Q: The target is the Clostridium UPF0102 protein SAMN05444401_1383.

Target sequence: MHSMKREVGNYGEKIAADYVEKMGYNILKKNFKCSAGEIDIVAFKNKVLCFIEVKSRYSSQYGLPREAITYFKKDRMIKSSNYFIHKHGLYDYYVRFDILEVIFNHNNSDFYIDYIKDAFRLF

Starting minibinder: MKKNFKEMSIDEVIELVKKGKLKVPELKLIMPSPFYPGSTRETTFENLTKEKALEVLENFKKEIRKLGKDYVLKYKNDNGYIELKAIKKEEQ

This is the structural model for those sequences.
Amino acid sequence: MHSMKREVGNYGEKIAADYVEKMGYNILKKNFKCSAGEIDIVAFKNKVLCFIEVKSRYSSQYGLPREAITYFKKDRMIKSSNYFIHKHGLYDYYVRFDILEVIFNHNNSDFYIDYIKDAFRLF
Amino acid sequence: MKKNFKEMSIDEVIELVKKGKLKVPELKLIMPSPFYPGSTRETTFENLTKEKALEVLENFKKEIRKLGKDYVLKYKNDNGYIELKAIKKEEQ
């Protein structure tokens, strides 16, 4: 089954992975799946283990940082990250949860990236 | 704070772009997240024309005005990669 939404999501995940690597992260896993859920990108930099949710959408406007990045399934990400950490023995790293949104232009192939580091805090 | 950041107003940045004295083919905007308290939002644009850069900067100007007088804008030009960072004055 192939849909326009799935195609945009797959392209957005490729863009997100390329961006994350360009920013100096080492990608440990893409599209990690377990019984608790899934994580789009697991990346590592400077003793920080980052679990990244990738979102894609269209917009005809540029640079609206105030746009809502509104839904975040915190519980499933935490559980999936714990599974990943346990499976790979990655206990001695700082853990961070990020949201990366790729925003495509309706009228051409342009896009921009909106990256929220540390999207939720434990305190 | 990195040593090569300097304080500039958003109006100064916009004026330099309008006059063609500052080219902004790549731009990173950094500000506090309005939706995730304590988090930083980084927005990255590539392949900007002058007209698109001005649109982005005008929208960013509106967003930083909402932060109020406690915030200043820091500017960095790393060989054509422009970074604008809105930070609280006491946290420079």

A: All structures and binding outcomes here come from prediction and scoring, not from measurement.

Q: What do the binder swaps R41Y, E42A and T43N do?

A: In this binder strand, R41 and E42 form salt bridges to target D114 and K117 respectively, and T43 hydrogen-bonds to D114. The variant ranks far lower and cannot be placed reliably. Lost charge pairing is a plausible cause, though no one swap can be blamed.

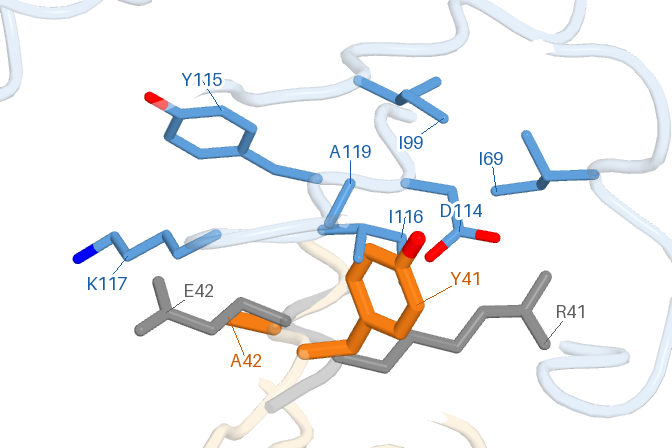
R41Y and E42A overlaid on the template's pose near target D114 and K117, with old side chains gray, new ones orange and target residues blue. The close-ups each come from a single predicted structure, whose polar contacts are dashed; the text follows the consensus of the predictions, so the two can differ.

Q: What about G38Y?

A: G38, in a loop, only grazes target R121. The swap is predicted to be harmless, and the template stays. Tyrosine merely brushes target D118 and R121, so it probably adds little.

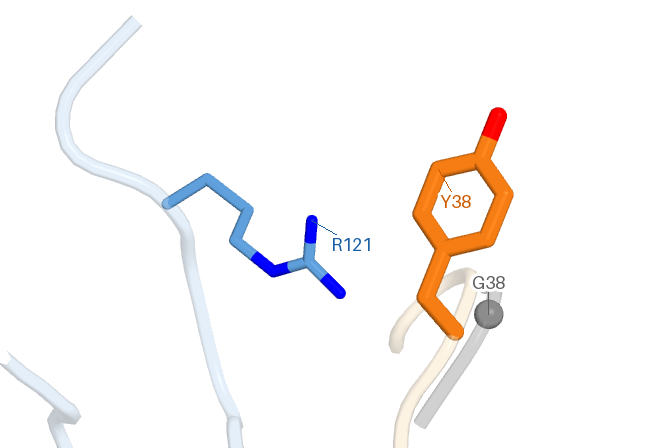
G38Y beside target R121.

Q: And Y36I with E55V and E63W?

A: Y36 lies against target I99, I116 and A119 and hydrogen-bonds to the I69 backbone. E55 touches target Y62, while E63 has no regular partner. The ranking is about level, so the template stays. I36 meets target D118, F120 and R121, W63 meets target P65, and binder F35 moves onto I116 and A119, perhaps compensating for the tyrosine.

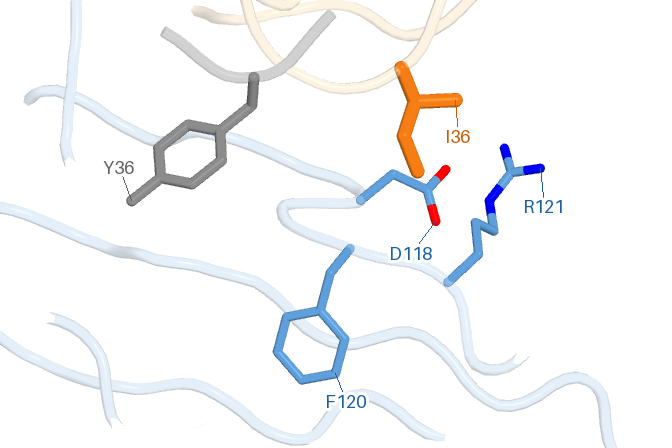
Y36I near target D118, F120 and R121, with the old binder overlaid on the new pose.

Q: How do R41G, E42P and F45Q fare?

A: R41 and E42 supply the strand's salt bridges, and F45 rests on target Y62 and Y112. This is expected to be a much weaker binder, with no dependable pose. Glycine and proline both suit strands poorly and may disrupt backbone pairing with the target.

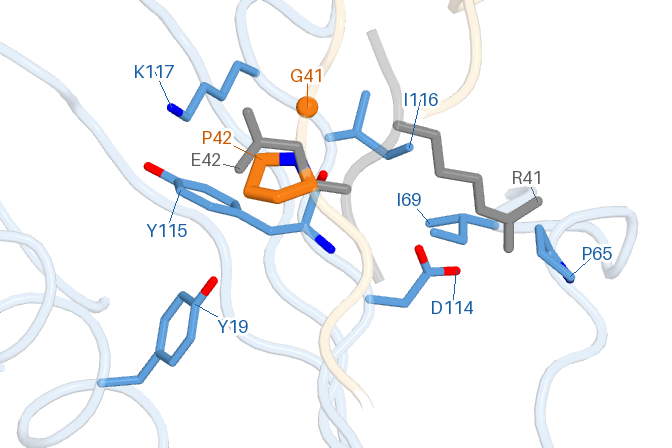
R41G and E42P overlaid on the template's pose near target D114, Y115 and K117.

Q: What happens with K28T and F35Y?

A: K28 skims target Y19 and M23, and F35 leans on target R66. The variant ranks lower. Y35 gains a hydrogen bond to the R66 backbone, but T28 makes no lasting contact and binder E55 leaves target Y62. Which swap costs more is unresolved.

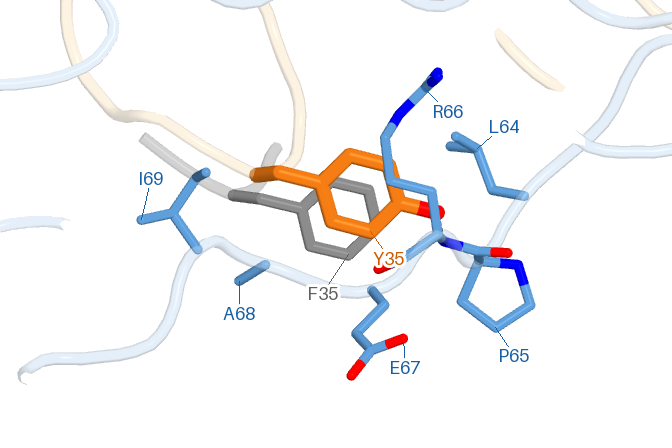
F35Y near target P65, R66 and E67.

Q: And T44S, F45V and E63K?

A: T44 hydrogen-bonds to target Y19, F45 touches target Y62 and Y112, and E63 is free. The result is inferior by the score. K63 reaches target G63, and V45 retains both tyrosines. S44 keeps backbone pairing with target I113 but loses the Y19 hydrogen bond, which may contribute.

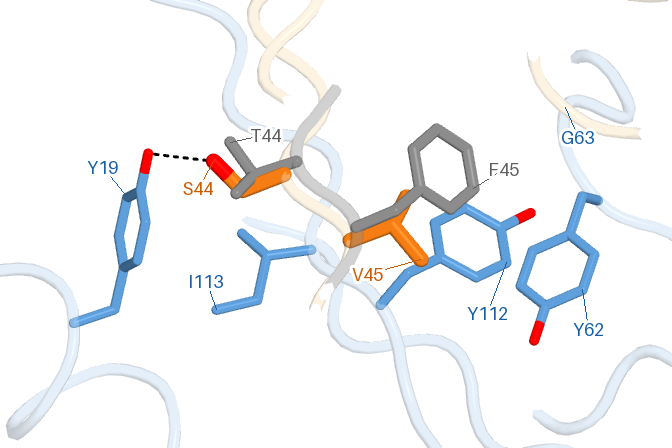
T44S and F45V with target Y19, Y62 and Y112.

Q: What does F35Y with K74L give?

A: F35 rests on target R66, while K74 sits in a strand without steady target contact. This variant ranks higher and becomes the template. Y35 hydrogen-bonds to the backbone of target R66 and E67 and touches I69; L74 has no partner. The hydroxyl may help, but F35Y also appears in a losing variant, so it cannot take sole credit.

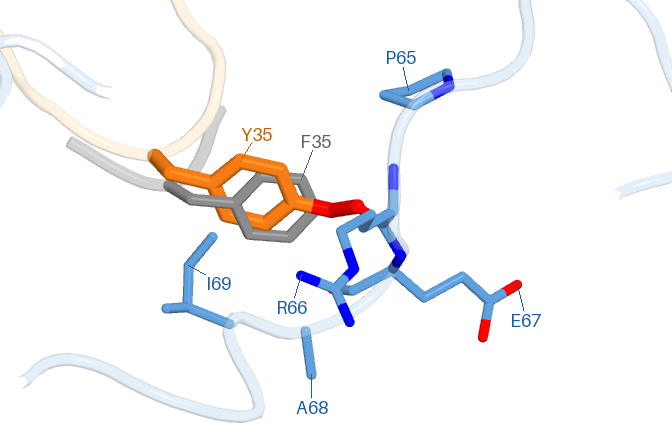
F35Y with target R66, E67 and I69.

Q: How about S33D and F45L?

A: Loop residue S33 grazes target I116, and F45 covers target Y62, G63 and Y112. The pair is predicted to be very harmful. D33 settles against I116, but L45 reaches only Y112, so lost aromatic packing may matter in this background.

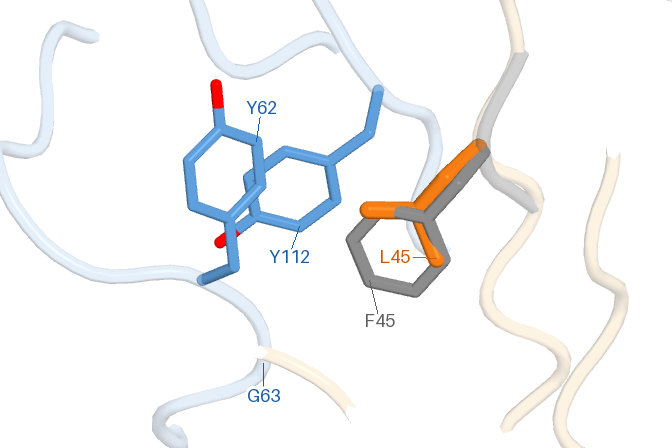
F45L beside target Y62, G63 and Y112.

Q: And E26D together with S33D and F45L?

A: E26 is a loop residue with no regular partner; S33 and F45 start as before. This variant is superior by the score, and all three swaps enter the template. D33 now forms a salt bridge with target R66, and binder L29 and R41 engage target Y62. Only E26D separates this from the previous variant, yet D26 has no steady contact, so its effect is presumably indirect.

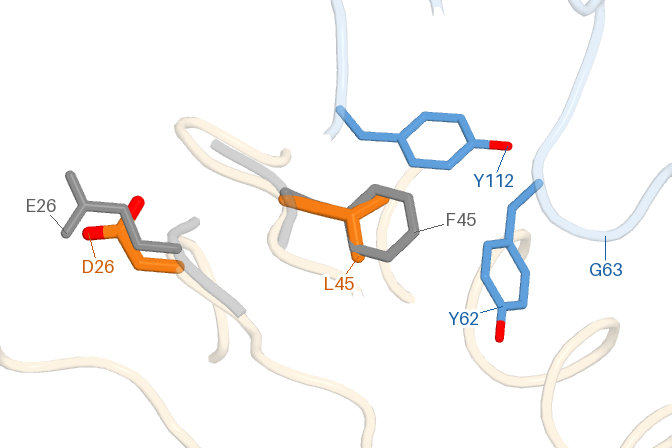
F45L and E26D, shown with target Y62, G63 and Y112.

Q: What comes of D33N and L45M?

A: D33 pairs with target R66, and L45 touches target Y112. The variant ranks far lower. The pose shifts, neutral N33 loses the salt bridge, and binder Y36 leaves target I99 and I116. These losses probably outweigh M45's added contact with target G63.

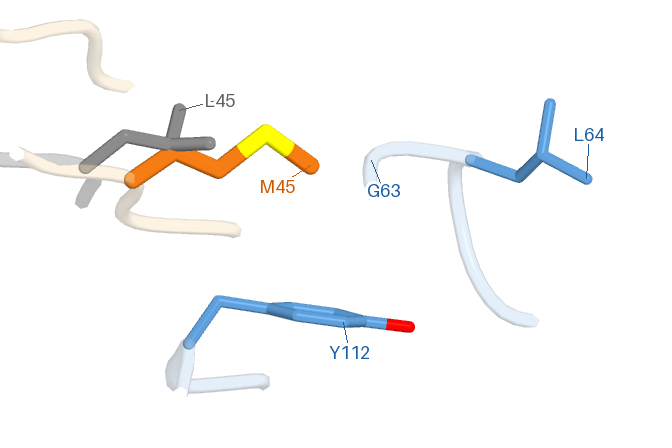
L45M near target G63, L64 and Y112.

Q: What about S39R and T43L?

A: S39 skims target I116 through A119. T43 sits against target Y62 and Y112 and hydrogen-bonds to D114. A much weaker binder is expected, and its placement is uncertain. Leucine cannot make that hydrogen bond, though the bulky arginine may also interfere.

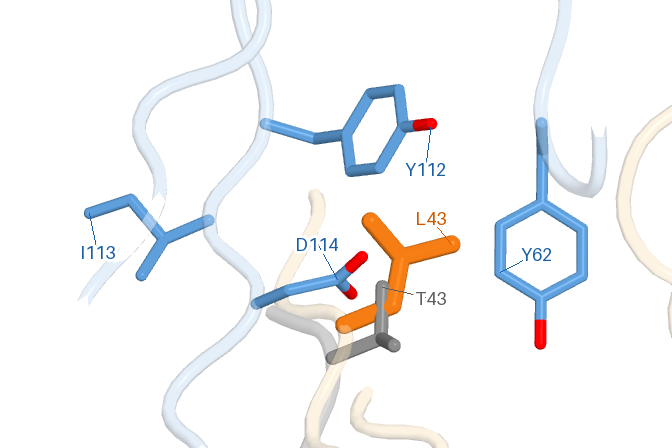
T43L overlaid on the template's pose near target Y62, Y112 and D114.

Q: And D11E alone?

A: D11 lies in the first helix, without steady target contact. The swap is predicted to be harmful. E11 has no partner either. Binder Y35 loses its hydrogen bond to target R66, but the contacts do not explain why.

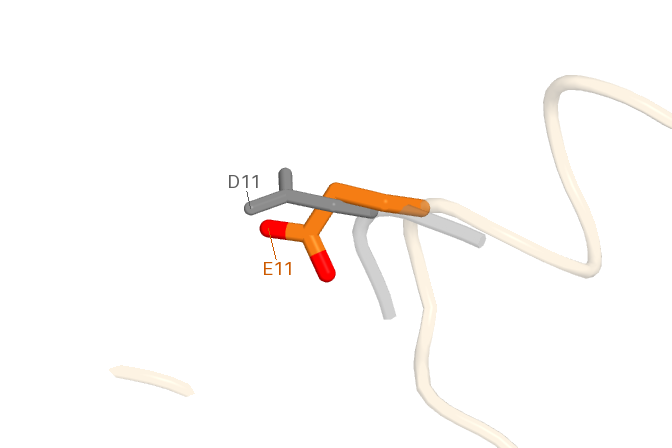
D11E, with no target residue close enough to draw.

Q: How does E42R do?

A: E42 pairs its backbone with target Y115 and its charge with target K117. The variant is far inferior by the score and has no reliable pose. Arginine likely turns attraction to K117 into repulsion.

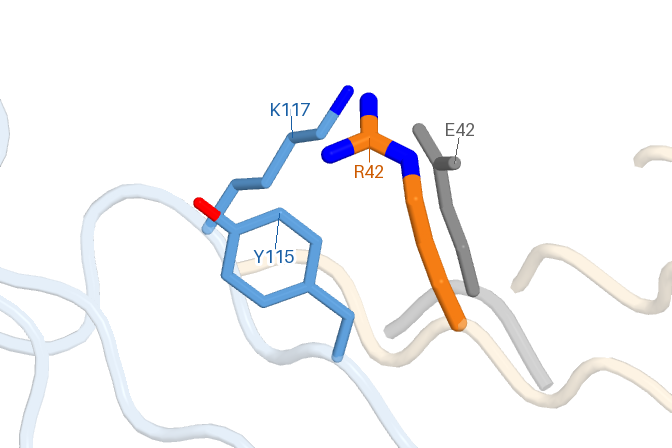
E42R overlaid on the template's pose beside target Y115 and K117.

Q: What do L29Y and Y36S bring?

A: L29 touches target Y62, and Y36 nestles among target A68, I69, I99, I116 and A119. This ranks far lower. Y29 loses contact, while S36 reaches only target R66 and A119. Its hydrogen bonds there seem a poor substitute for a ring covering the nonpolar patch.

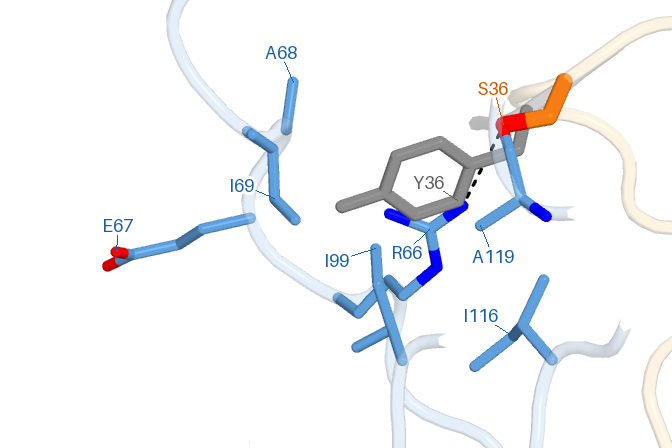
Y36S with target R66, I69, I99, I116 and A119.

Q: And L29V with Y36T?

A: Again L29 starts on target Y62 and Y36 on the nonpolar patch. These swaps are also predicted to be very harmful. V29 loses Y62, and T36 keeps only target A119. Threonine is probably too short, although neither variant separates the two positions.

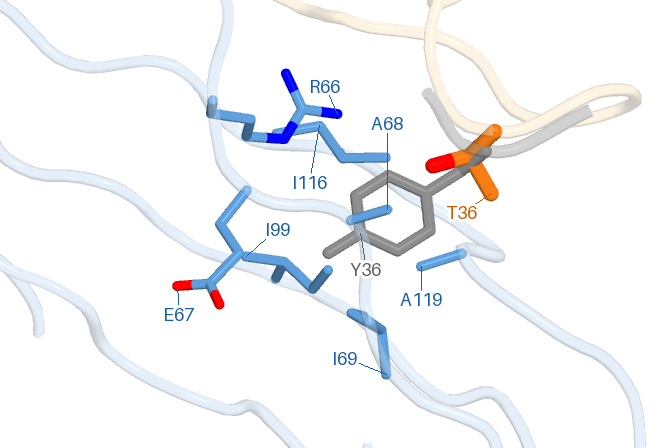
Y36T with target I69, I99, I116 and A119.

Q: What does P25K do?

A: P25 is in a loop with no lasting target contact. The variant is expected to be a stronger binder and becomes the template. K25 has no partner either, but binder R41 regains its salt bridge to target D114, and binder N47 and L48 meet target F111 and D110, while some contacts with target Y62 and I69 go. Removing proline may let the binder settle differently.

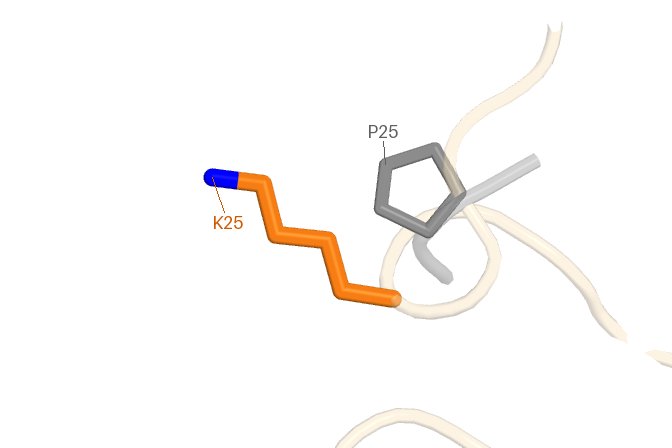
P25K, with no target residue close enough to draw.

Q: How about K28L, D33R and Y35L?

A: K28 grazes target Y19 and M23, while D33 and Y35 both hold target R66. The variant ranks lower. L28 changes little, R33 keeps only target I116, and L35 loses contact. Releasing R66 is a likely cause, along with binder Y36 losing part of its patch.

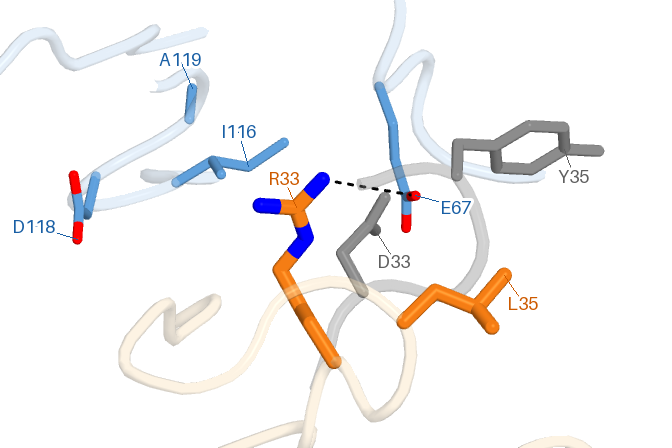
D33R and Y35L near target E67, I116 and D118, with the old binder overlaid on the new pose.

Q: And T43Y?

A: T43 lies against target Y112 and D114, hydrogen-bonding to the latter. The swap is far inferior by the score. Tyrosine touches both but lacks that bond, and binder D33 and Y35 lose their polar links to target R66. The site appears to favor a small polar side chain.

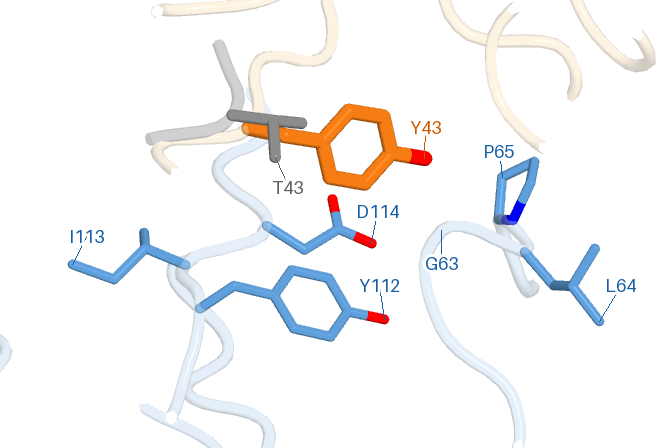
T43Y near target P65, Y112 and D114.

Q: What happens with R41L, E46D and E55Y?

A: R41 pairs with target D114 and lies on I116, E46 pairs with target K22, and E55 now has no regular partner. The variant ranks far lower, with no trustworthy pose. Leucine cannot form the first salt bridge, and the shorter aspartate may strain the second.

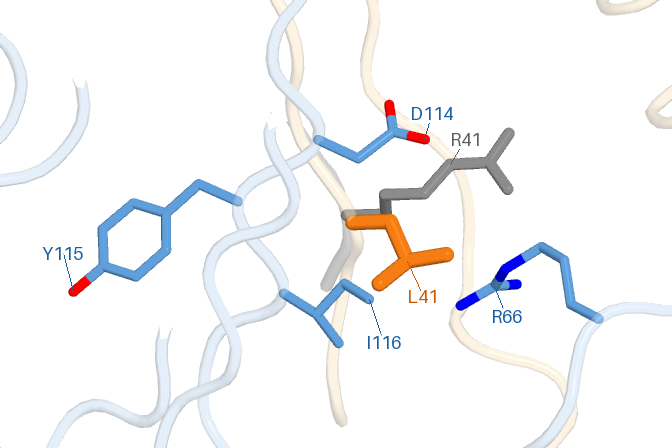
R41L overlaid on the template's pose near target R66, D114 and I116.

Q: Which design is best overall?

A: The one carrying P25K, E26D, S33D, F35Y, F45L and K74L. It ranks far higher than the start, with a confidently predicted interface.

Final sequence: MKKNFKEMSIDEVIELVKKGKLKVKDLKLIMPDPYYPGSTRETTLENLTKEKALEVLENFKKEIRKLGKDYVLLYKNDNGYIELKAIKKEEQ

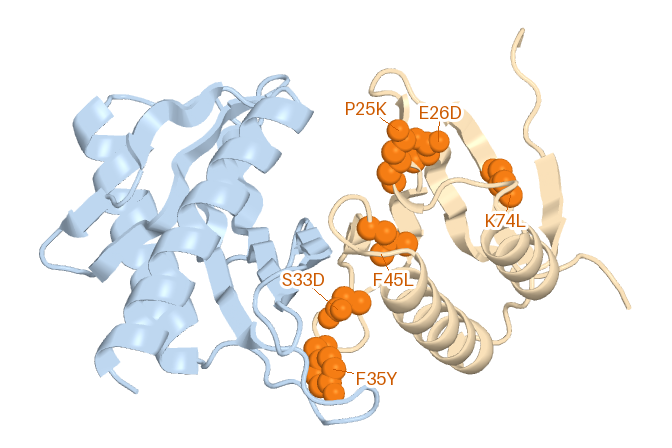
The final complex, with the target pale blue, the binder pale orange and side chains that differ from the start as orange spheres.

Q: What does this target want from a binder?

A: The predictions favor backbone pairing along the target's strand from F111 to K117, through binder T40, E42, T44 and N47. Matching charges accompany it: binder R41, E42 and E46 face target D114, K117 and K22 respectively, and a small hydrogen-bonding threonine at binder position 43 also meets D114.

In the binder's loop, they favor a large side chain at 36, with tyrosine covering target I99, I116 and A119, and an aspartate at 33 and tyrosine at 35 to hold target R66. Nonpolar binder L48 and V56 rest on target Y112.

They argue against a positive charge at binder position 42 or bulk at 43 and, from combined swaps only, against replacing R41 or putting a small polar residue at 36. Binder positions 25 and 26 also affect the ranking without steady contacts, so a swap is best judged in the context of the whole design.